# Reading a minibinder interface on alkylmercury lyase

The target is a bacterial alkylmercury lyase: MERADIDLRNATYQRFVELGRAPTAAEVGATIGVGEDGVRAGWRRLHDAHALVLDDAGDIRMANPFAARPTDFRVEAGRRTWYANCAWDAFGIGAALHADSRFETHCPDCQDRIEISVHDGRPDDASPVFHVLVPAARWWSDIGFT

The starting design is an 86-residue minibinder: MSFHVNLEKYKKYRKKAIKDKEESEAYAILMLIQQAGKEEVEKIFNISEKTKELIEEYEKLEESIYMKPDDIVLPILIFNKEFLNL

A model of the two together, with the target as the first chain:
């Protein structure tokens, strides 16, 4: 990745963290002094390099570990809340922020609410079990982790 | 990939499929490799020979798997702190 693309990725993530939601191209552009079209062109390059995921409109859909739209994984870290795409990413948000976190979700089998707090990288409740549904032999043909 | 399990349901469905700590760590590293590529993961992790053998086995696994949160959180923590550098 070129230096300008790295700077754009970092600015995009910074705004995501500050806002508690995915930033618009205009919001990122205002931060770094780049026109909205320049931001969108850079985001397209980042998407092609698998550093961000854009939706069909060219807006942020996912910036791992953050989801742009609400999911069943709601994560609180510091004084803000984000959404993660899955249980894996839910642990990733606190880690990426270097912060303790708490997230909630629901078991897909019984709909029971699951709440886990993470302190110093350790979950307070080990009773839930991760289920990686898609077998590893199929990840590349089944679009991987999503 | 979306996964969560209530422990009570786990006893009914897949108990023997829960990986132990060493197996879970290897599987977590394999997931990171799929996510970010082998080169990026090897910059962050010193992957032991035993772990490499487990990864080779798990790349061919045709089953879904279950793991404990305690056994995969550390690789997730290390990778996200180093790779994202937020």
């Amino acid at each position: 990745m070129e230096r300008a693309d790295i700077d754009l990725r970092n600015a995009t993530y910074q705004r995501f963290v500050e806002l508690g939601r995915a930033p618009t191209a205009a919001e990122v552009g205002a931060t770094i002094g780049v026109g909205e079209d320049g931001v969108r062109a850079g985001w397209r390059r980042l998407h092609d390099a698998h550093a961000l995921v854009l939706d069909d409109a060219g807006d942020i859909r996912m910036a791992n570990p953050f989801a742009a739209r609400p999911t069943d994984f709601r994560v609180e870290a510091g004084r803000r809340t984000w959404y993660a795409n899955c249980a894996w990413d839910a642990f990733g948000i606190g880690a990426a922020l270097h912060a303790d976190s708490r997230f909630e979700t629901h078991c897909p089998d019984c709909q029971d609410r699951i709440e886990i707090s993470v302190h110093d990288g350790r979950p307070d409740d080990a009773s839930p079990v991760f289920h990686v549904l898609v077998p590893a032999a199929r990840w590349w043909s089944d679009i991987g982790f999503t | 990939m979306s996964f969560h399990v209530n422990l009570e349901k786990y006893k009914k469905y897949r108990k023997k499929a829960i990986k132990d700590k060493e197996e879970s760590e290897a599987y977590a590293i394999l997931m990171l490799i799929q996510q970010a590529g082998k080169e990026e993961v090897e910059k962050i992790f010193n992957i032991s020979e035993k772990t490499k053998e487990l990864i080779e086995e798990y790349e061919k696994l045709e089953e879904s798997i279950y793991m404990k949160p305690d056994d995969i959180v550390l690789p997730i923590l290390i990778f996200n702190k180093e790779f994202l550098n937020l």

At the start, the binder's second strand makes backbone hydrogen bonds with target F130 and V132. Its second helix lies against target W88 and W139, while its fifth runs along target F91, G92, A95 and A96. Its N-terminal loop reaches target A87, C107 and P108.

Each round mutates the best design so far, called the reference. All structures and effects come from computation, with nothing measured in the laboratory.

## 1. F3H

Would F3H help or hurt the interaction with the target? Hurt, the prediction says. In the binder's N-terminal loop, F3 rests against target A87 and F130, whereas the histidine variant cannot be placed reliably. A more polar ring probably suits these nonpolar neighbours less well.

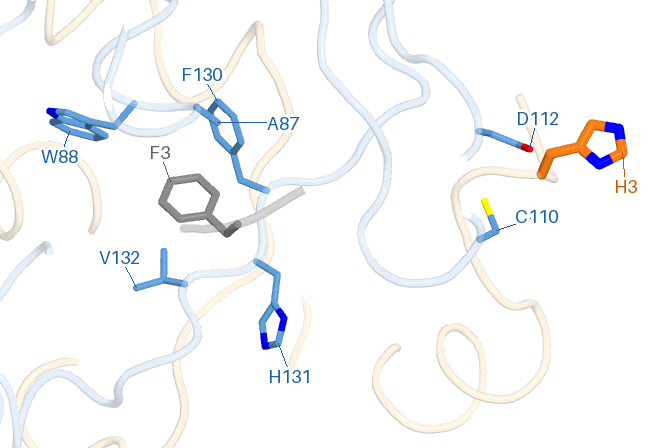
F3H laid onto the earlier pose, with the old side chain gray, the new one orange, and target residues including A87 and F130 blue. Dashes in these pictures mark polar contacts in a single prediction; the text counts only contacts that most of the models share.

## 2. L61E and M67F

Do L61E and M67F together raise binding? They don't; they lower predicted binding. Binder loop residue 61 goes from grazing the target to a backbone hydrogen bond with its A137. In the second strand, F67 keeps methionine's contacts with target F130 and adds V132. Yet binder I65 loses its packing against V132, and binder E62 its salt bridge to target R138. The local gains may come at their neighbours' expense.

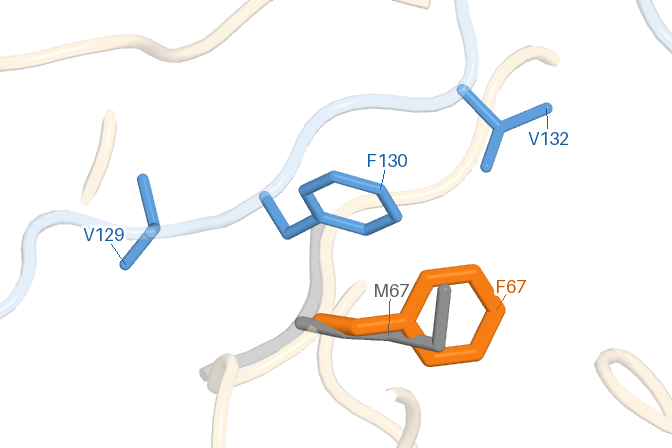
M67F beside target V129, F130 and V132.

## 3. Y66S

Should Y66S be considered a gain-of-binding variant? No, it is predicted to lose binding. Y66, in the binder's second strand, covers target V129 and H131, while serine reaches only H131. Binder I18 also loses V129, suggesting that the large ring helps hold this patch together.

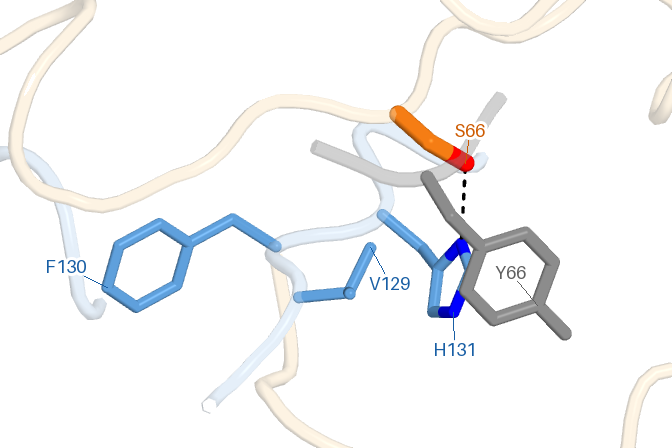
Y66S beside target V129, F130 and H131.

## 4. Q35L and E63I

Does the variant with Q35L and E63I retain, exceed or fall short of the reference's binding? It falls far short in the model. Q35, in the binder's second helix, hydrogen-bonds to target W88, and binder loop residue E63 only brushes target P135. The variant has no dependable pose, and neither mutation can be blamed alone.

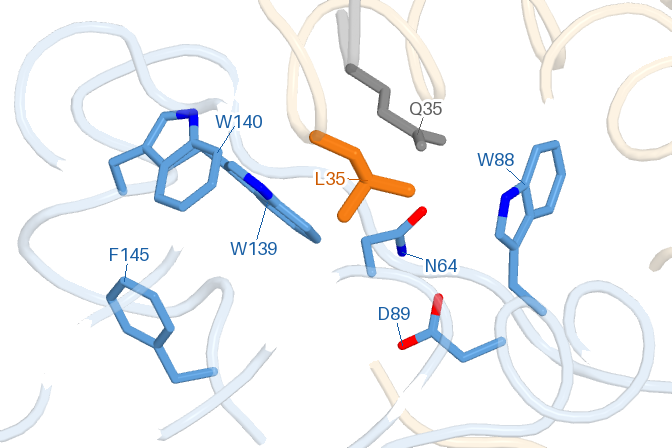
Q35L among target N64, W88, W139 and W140.

## 5. F3A and E63L

Would F3A with E63L help or hurt? The pair is predicted to hurt badly, leaving no convincing bound arrangement. Alanine removes the ring that meets target A87 and F130, while leucine removes a charge near target P135. Either loop mutation could be costly.

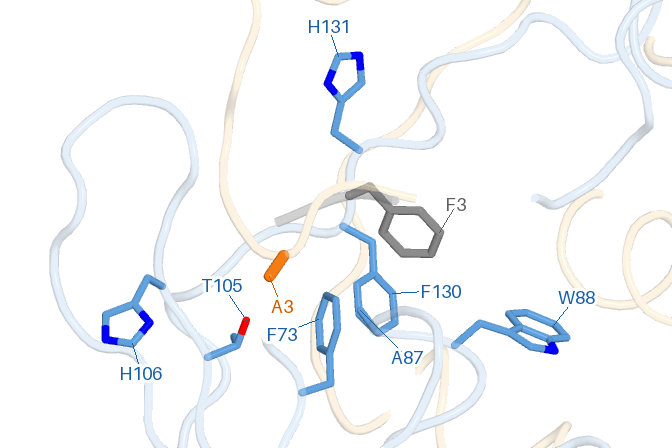
F3A laid onto the earlier pose, near target F73, A87 and F130.

## 6. P69F and D70F

Can P69F and D70F raise binding? No; computed binding drops sharply. In the binder's fifth helix, P69 sits against target F91 and P128, and D70 lightly touches target P123 and A126. Two phenylalanines may be too bulky here, though there is no trustworthy pose to confirm it.

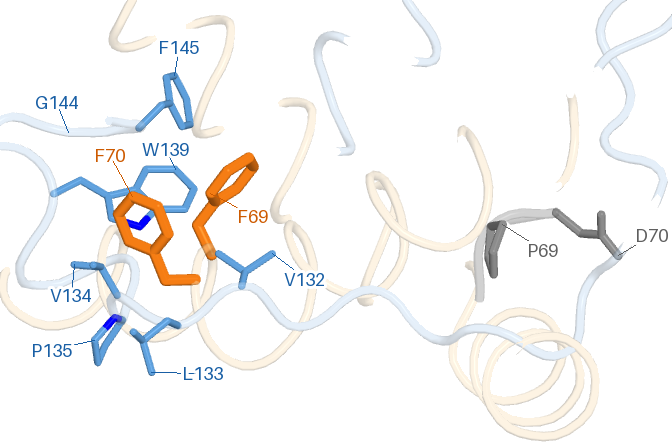
P69F and D70F laid onto the earlier pose, with target V132, L133, W139 and F145.

## 7. N80D

Is N80D a gain-of-binding variant? No, the predicted loss is large. N80, in the binder's fifth helix, lies against target G92, A95 and A96, and the aspartate variant cannot be confidently positioned. The two side chains are similar in size, so the likely problem is a charge pressed against a surface with nothing to balance it.

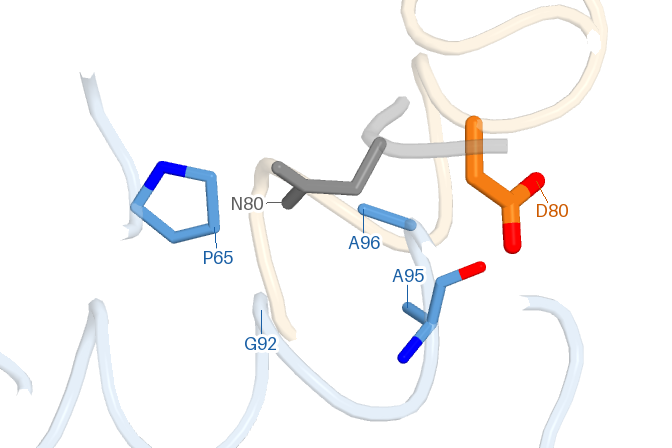
N80D laid onto the earlier pose, near target P65, G92, A95 and A96.

## 8. V5F

Does V5F match, beat or trail the reference? It trails far behind in predicted binding. V5, in the binder's first strand, only skims target C107, I114, P128 and V129. With phenylalanine the binder's placement becomes uncertain, so light contact need not mean room for a ring.

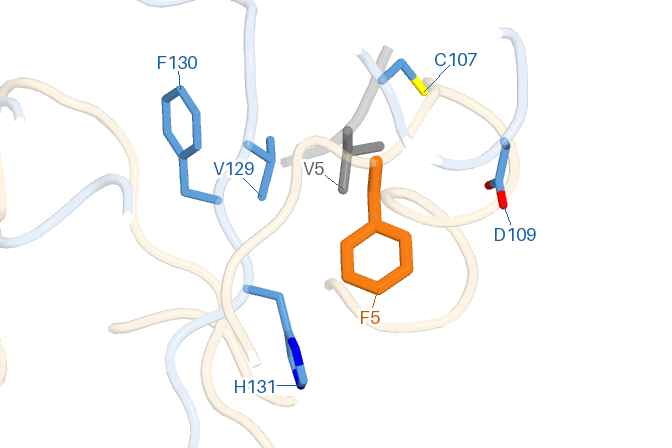
V5F near target C107, D109, V129 and H131.

## 9. P69E

Would P69E help or hurt the interaction? Hurt, and greatly, according to the model. Proline's contacts with target F91 and P128 give way to an unresolved pose. Burying a carboxylate between these nonpolar rings would probably cost too much hydration.

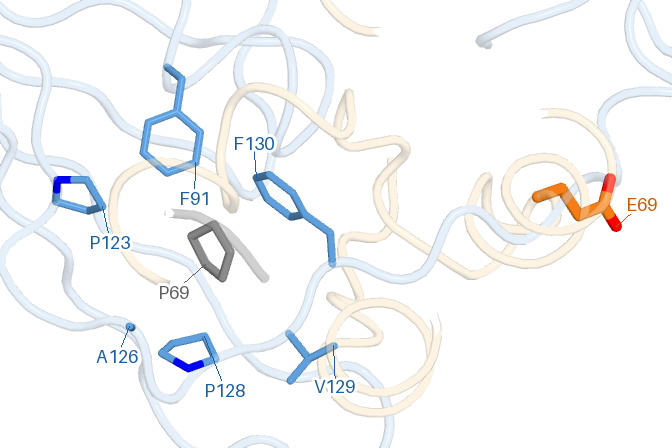
P69E laid onto the earlier pose, near target F91, P128 and F130.

## 10. P69V

Does P69V raise binding? It does, by prediction. Valine keeps target F91 and P128, adds A126 and F130, and forms a backbone hydrogen bond with P128. Unlike proline, it has an amide hydrogen to donate, and its compact, nonpolar side chain seems to fit the pocket. The P69V design becomes the reference.

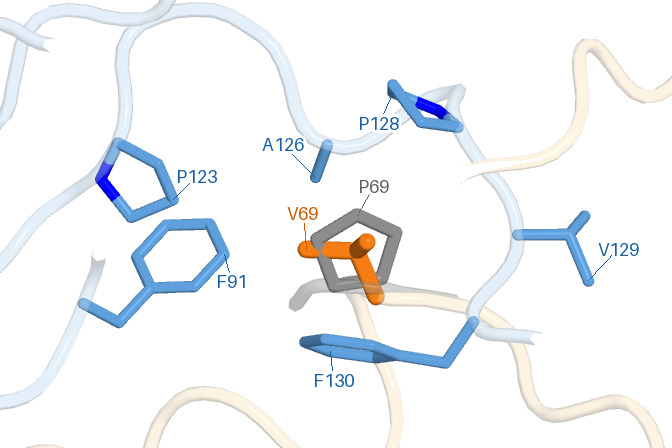
P69V among target F91, A126, P128 and F130.

## 11. Q35T

Should Q35T count as a gain of binding? No, predicted binding is about unchanged. This residue of the binder's second helix exchanges a hydrogen bond to target W88 for packing against W139, apparently an even trade. The reference keeps Q35.

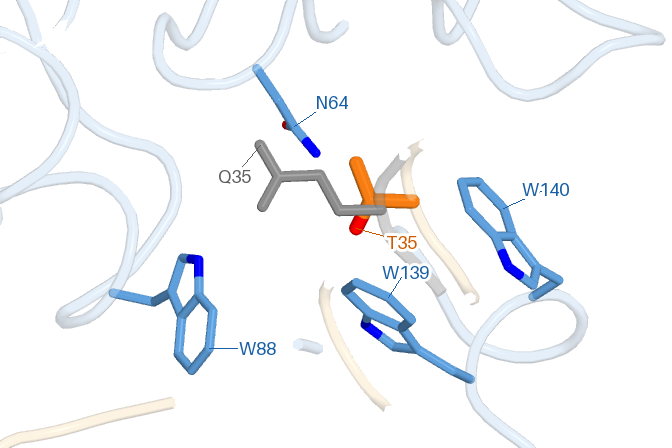
Q35T among target N64, W88, W139 and W140.

## 12. L61E

Does L61E alone retain, exceed or fall short of the reference's binding? It is expected to retain it. In this reference, binder L61 has a backbone hydrogen bond with target A137, while glutamate merely grazes P135. That tolerance points to M67F as the trouble in round 2, although the background differs. L61 stays.

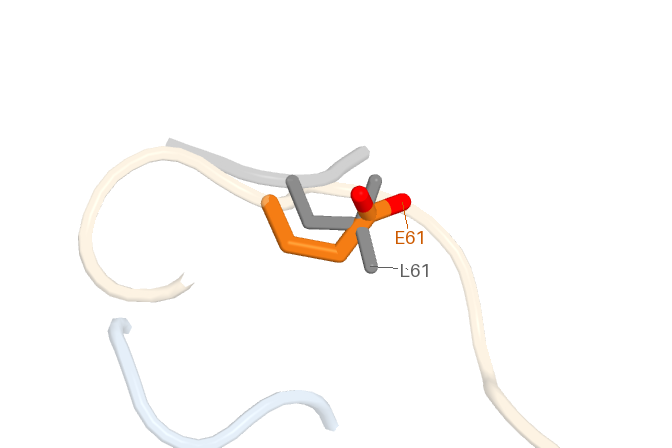
L61E, with no target residue close enough to draw.

## 13. F3P

Would F3P help or hurt? It hurts the modelled interaction. Binder F3 now makes only glancing contacts, including target A87 and F130, and proline just brushes target C86. Such faint contacts explain little, though proline may restrict the loop's shape.

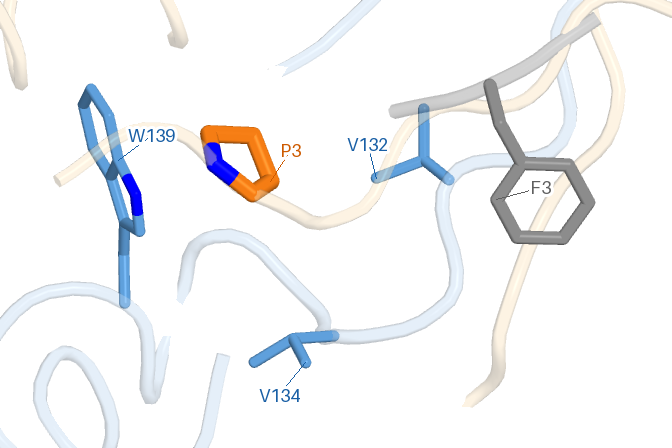
F3P, with the old binder laid onto the new pose, near target V132, V134 and W139.

## 14. M67L

Does M67L raise binding? It does in the prediction. Both residues make the same backbone hydrogen bond with target F130, so direct contacts don't explain the gain. Elsewhere, binder Y27 and L30 move from target W139 to A136, and binder M1 picks up W139. Leucine may seat the second strand better. M67L joins P69V in the reference.

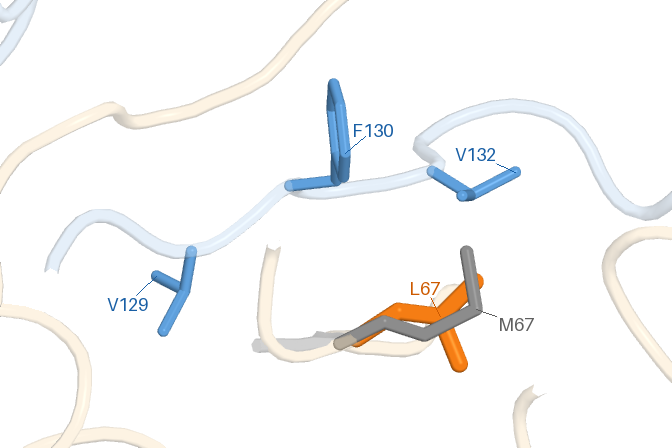
M67L beside target V129, F130 and V132.

## 15. L7Q and N80L

Do L7Q and N80L make a gain-of-binding variant? No, it loses predicted binding. In the binder's first strand, residue 7 gives up a faint contact with target S127, while residue 80 in the fifth helix meets target G92 both before and after. These small differences don't reveal which mutation is responsible.

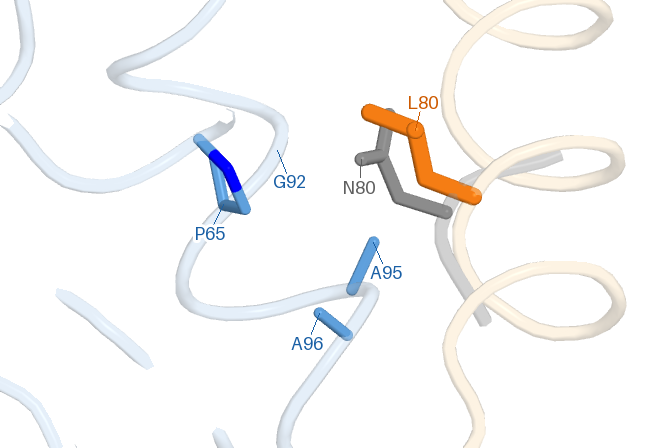
N80L beside target P65, G92, A95 and A96.

## 16. E63Y

Does E63Y match, beat or trail the reference? Its computed binding trails by a wide margin. Binder E63 hardly meets target P135, yet tyrosine leaves no reliable pose. Contacts don't account for this, but all three variants with a hydrophobic residue here fare badly, suggesting that the loop favors a charged, water-facing side chain.

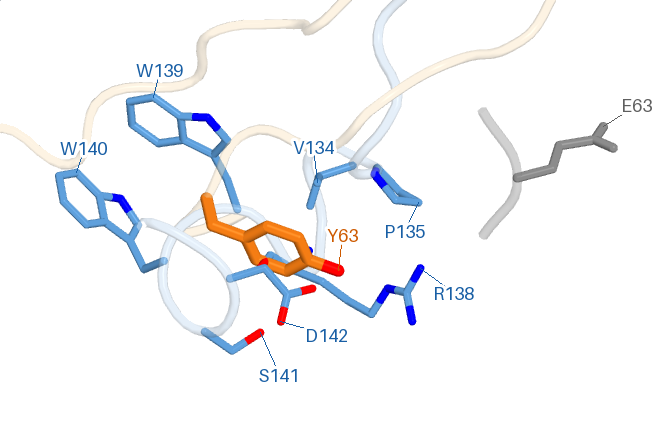
E63Y laid onto the earlier pose, near target P135, R138 and W139.

## 17. E8N and V73I

Would E8N with V73I help or hurt? Help, the model says. In the binder's first strand, E8 has no steady partner, whereas N8 forms a backbone hydrogen bond with target V129. In the fifth helix, the larger I73 keeps valine's contacts with target F91 and P123.

The pose also shifts: binder M1 leaves target C86 and W139 for a hydrogen bond with N64, while binder S2 meets target M62 and binder F3 meets target W139. This rearrangement may underlie the gain, but neither mutation is tested alone. Both enter the reference.

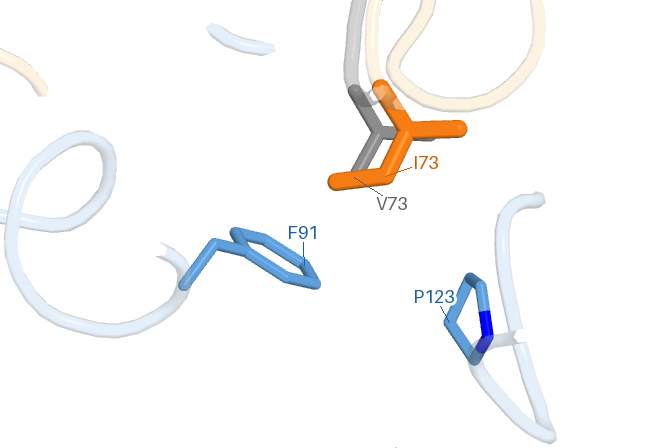
V73I beside target F91 and P123.

## 18. H4Y

Does H4Y raise binding? It doesn't; predicted binding is essentially flat. In the binder's N-terminal loop, tyrosine keeps histidine's backbone hydrogen bond with target L133 and its packing against L133 and V134, but loses F145. The salt bridge from binder E62 to target R138 also goes. The retained contacts appear sufficient, and H4 stays.

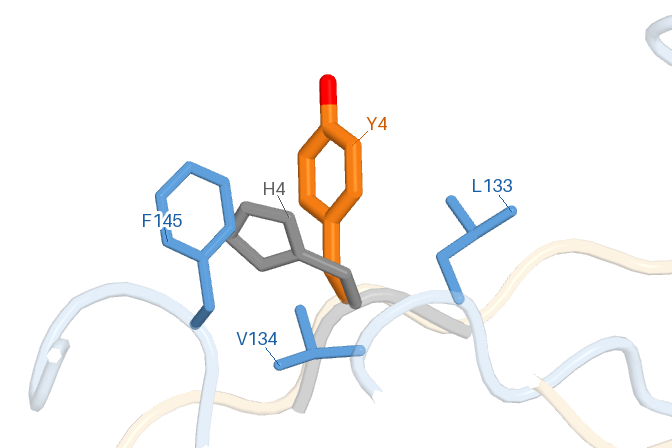
H4Y beside target L133, V134 and F145.

## What this target wants

The best design comes from round 17. It carries E8N, M67L, P69V and V73I, and is predicted to bind far better than the start: MSFHVNLNKYKKYRKKAIKDKEESEAYAILMLIQQAGKEEVEKIFNISEKTKELIEEYEKLEESIYLKVDDIILPILIFNKEFLNL

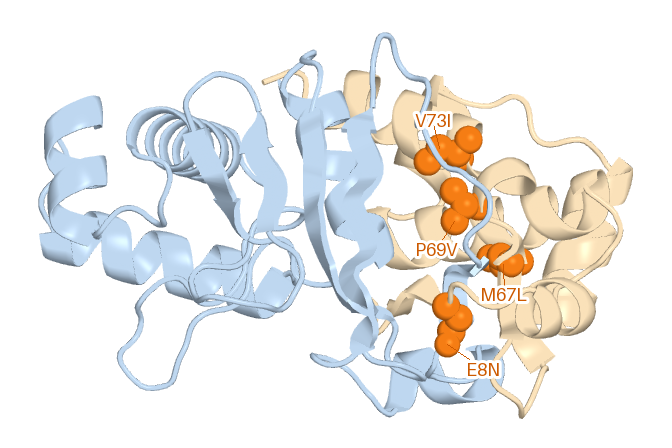
The final complex, with the target pale blue, the binder pale orange and the side chains that differ from the start as orange spheres.

The predictions favor backbone pairing along target P128 to L133, supplied by binder H4, N6, N8, I65, L67 and V69. Nonpolar packing surrounds it. Binder M31, L32, I72 and I76 cover target W88, binder V69 and I73 meet target F91, and binder F3, Y27 and L30 lie against target W139. In the final pose, binder V5 and L7 also nestle against target F130.

On the binder, the predictions prefer phenylalanine at 3, a large ring at 66, leucine at 67 and a compact hydrophobic residue with a free backbone amide at 69. They favor N8 and I73 as a pair, along with glutamate at 63 and neutral asparagine at 80. Positions 4, 35 and 61 each tolerate the single mutation tried there.

The predictions argue against negative charge at binder 69 or 80, a bulky ring at 5, paired rings at 69 and 70, and hydrophobic residues at 63. Even a position that scarcely touches the target may leave little freedom for change.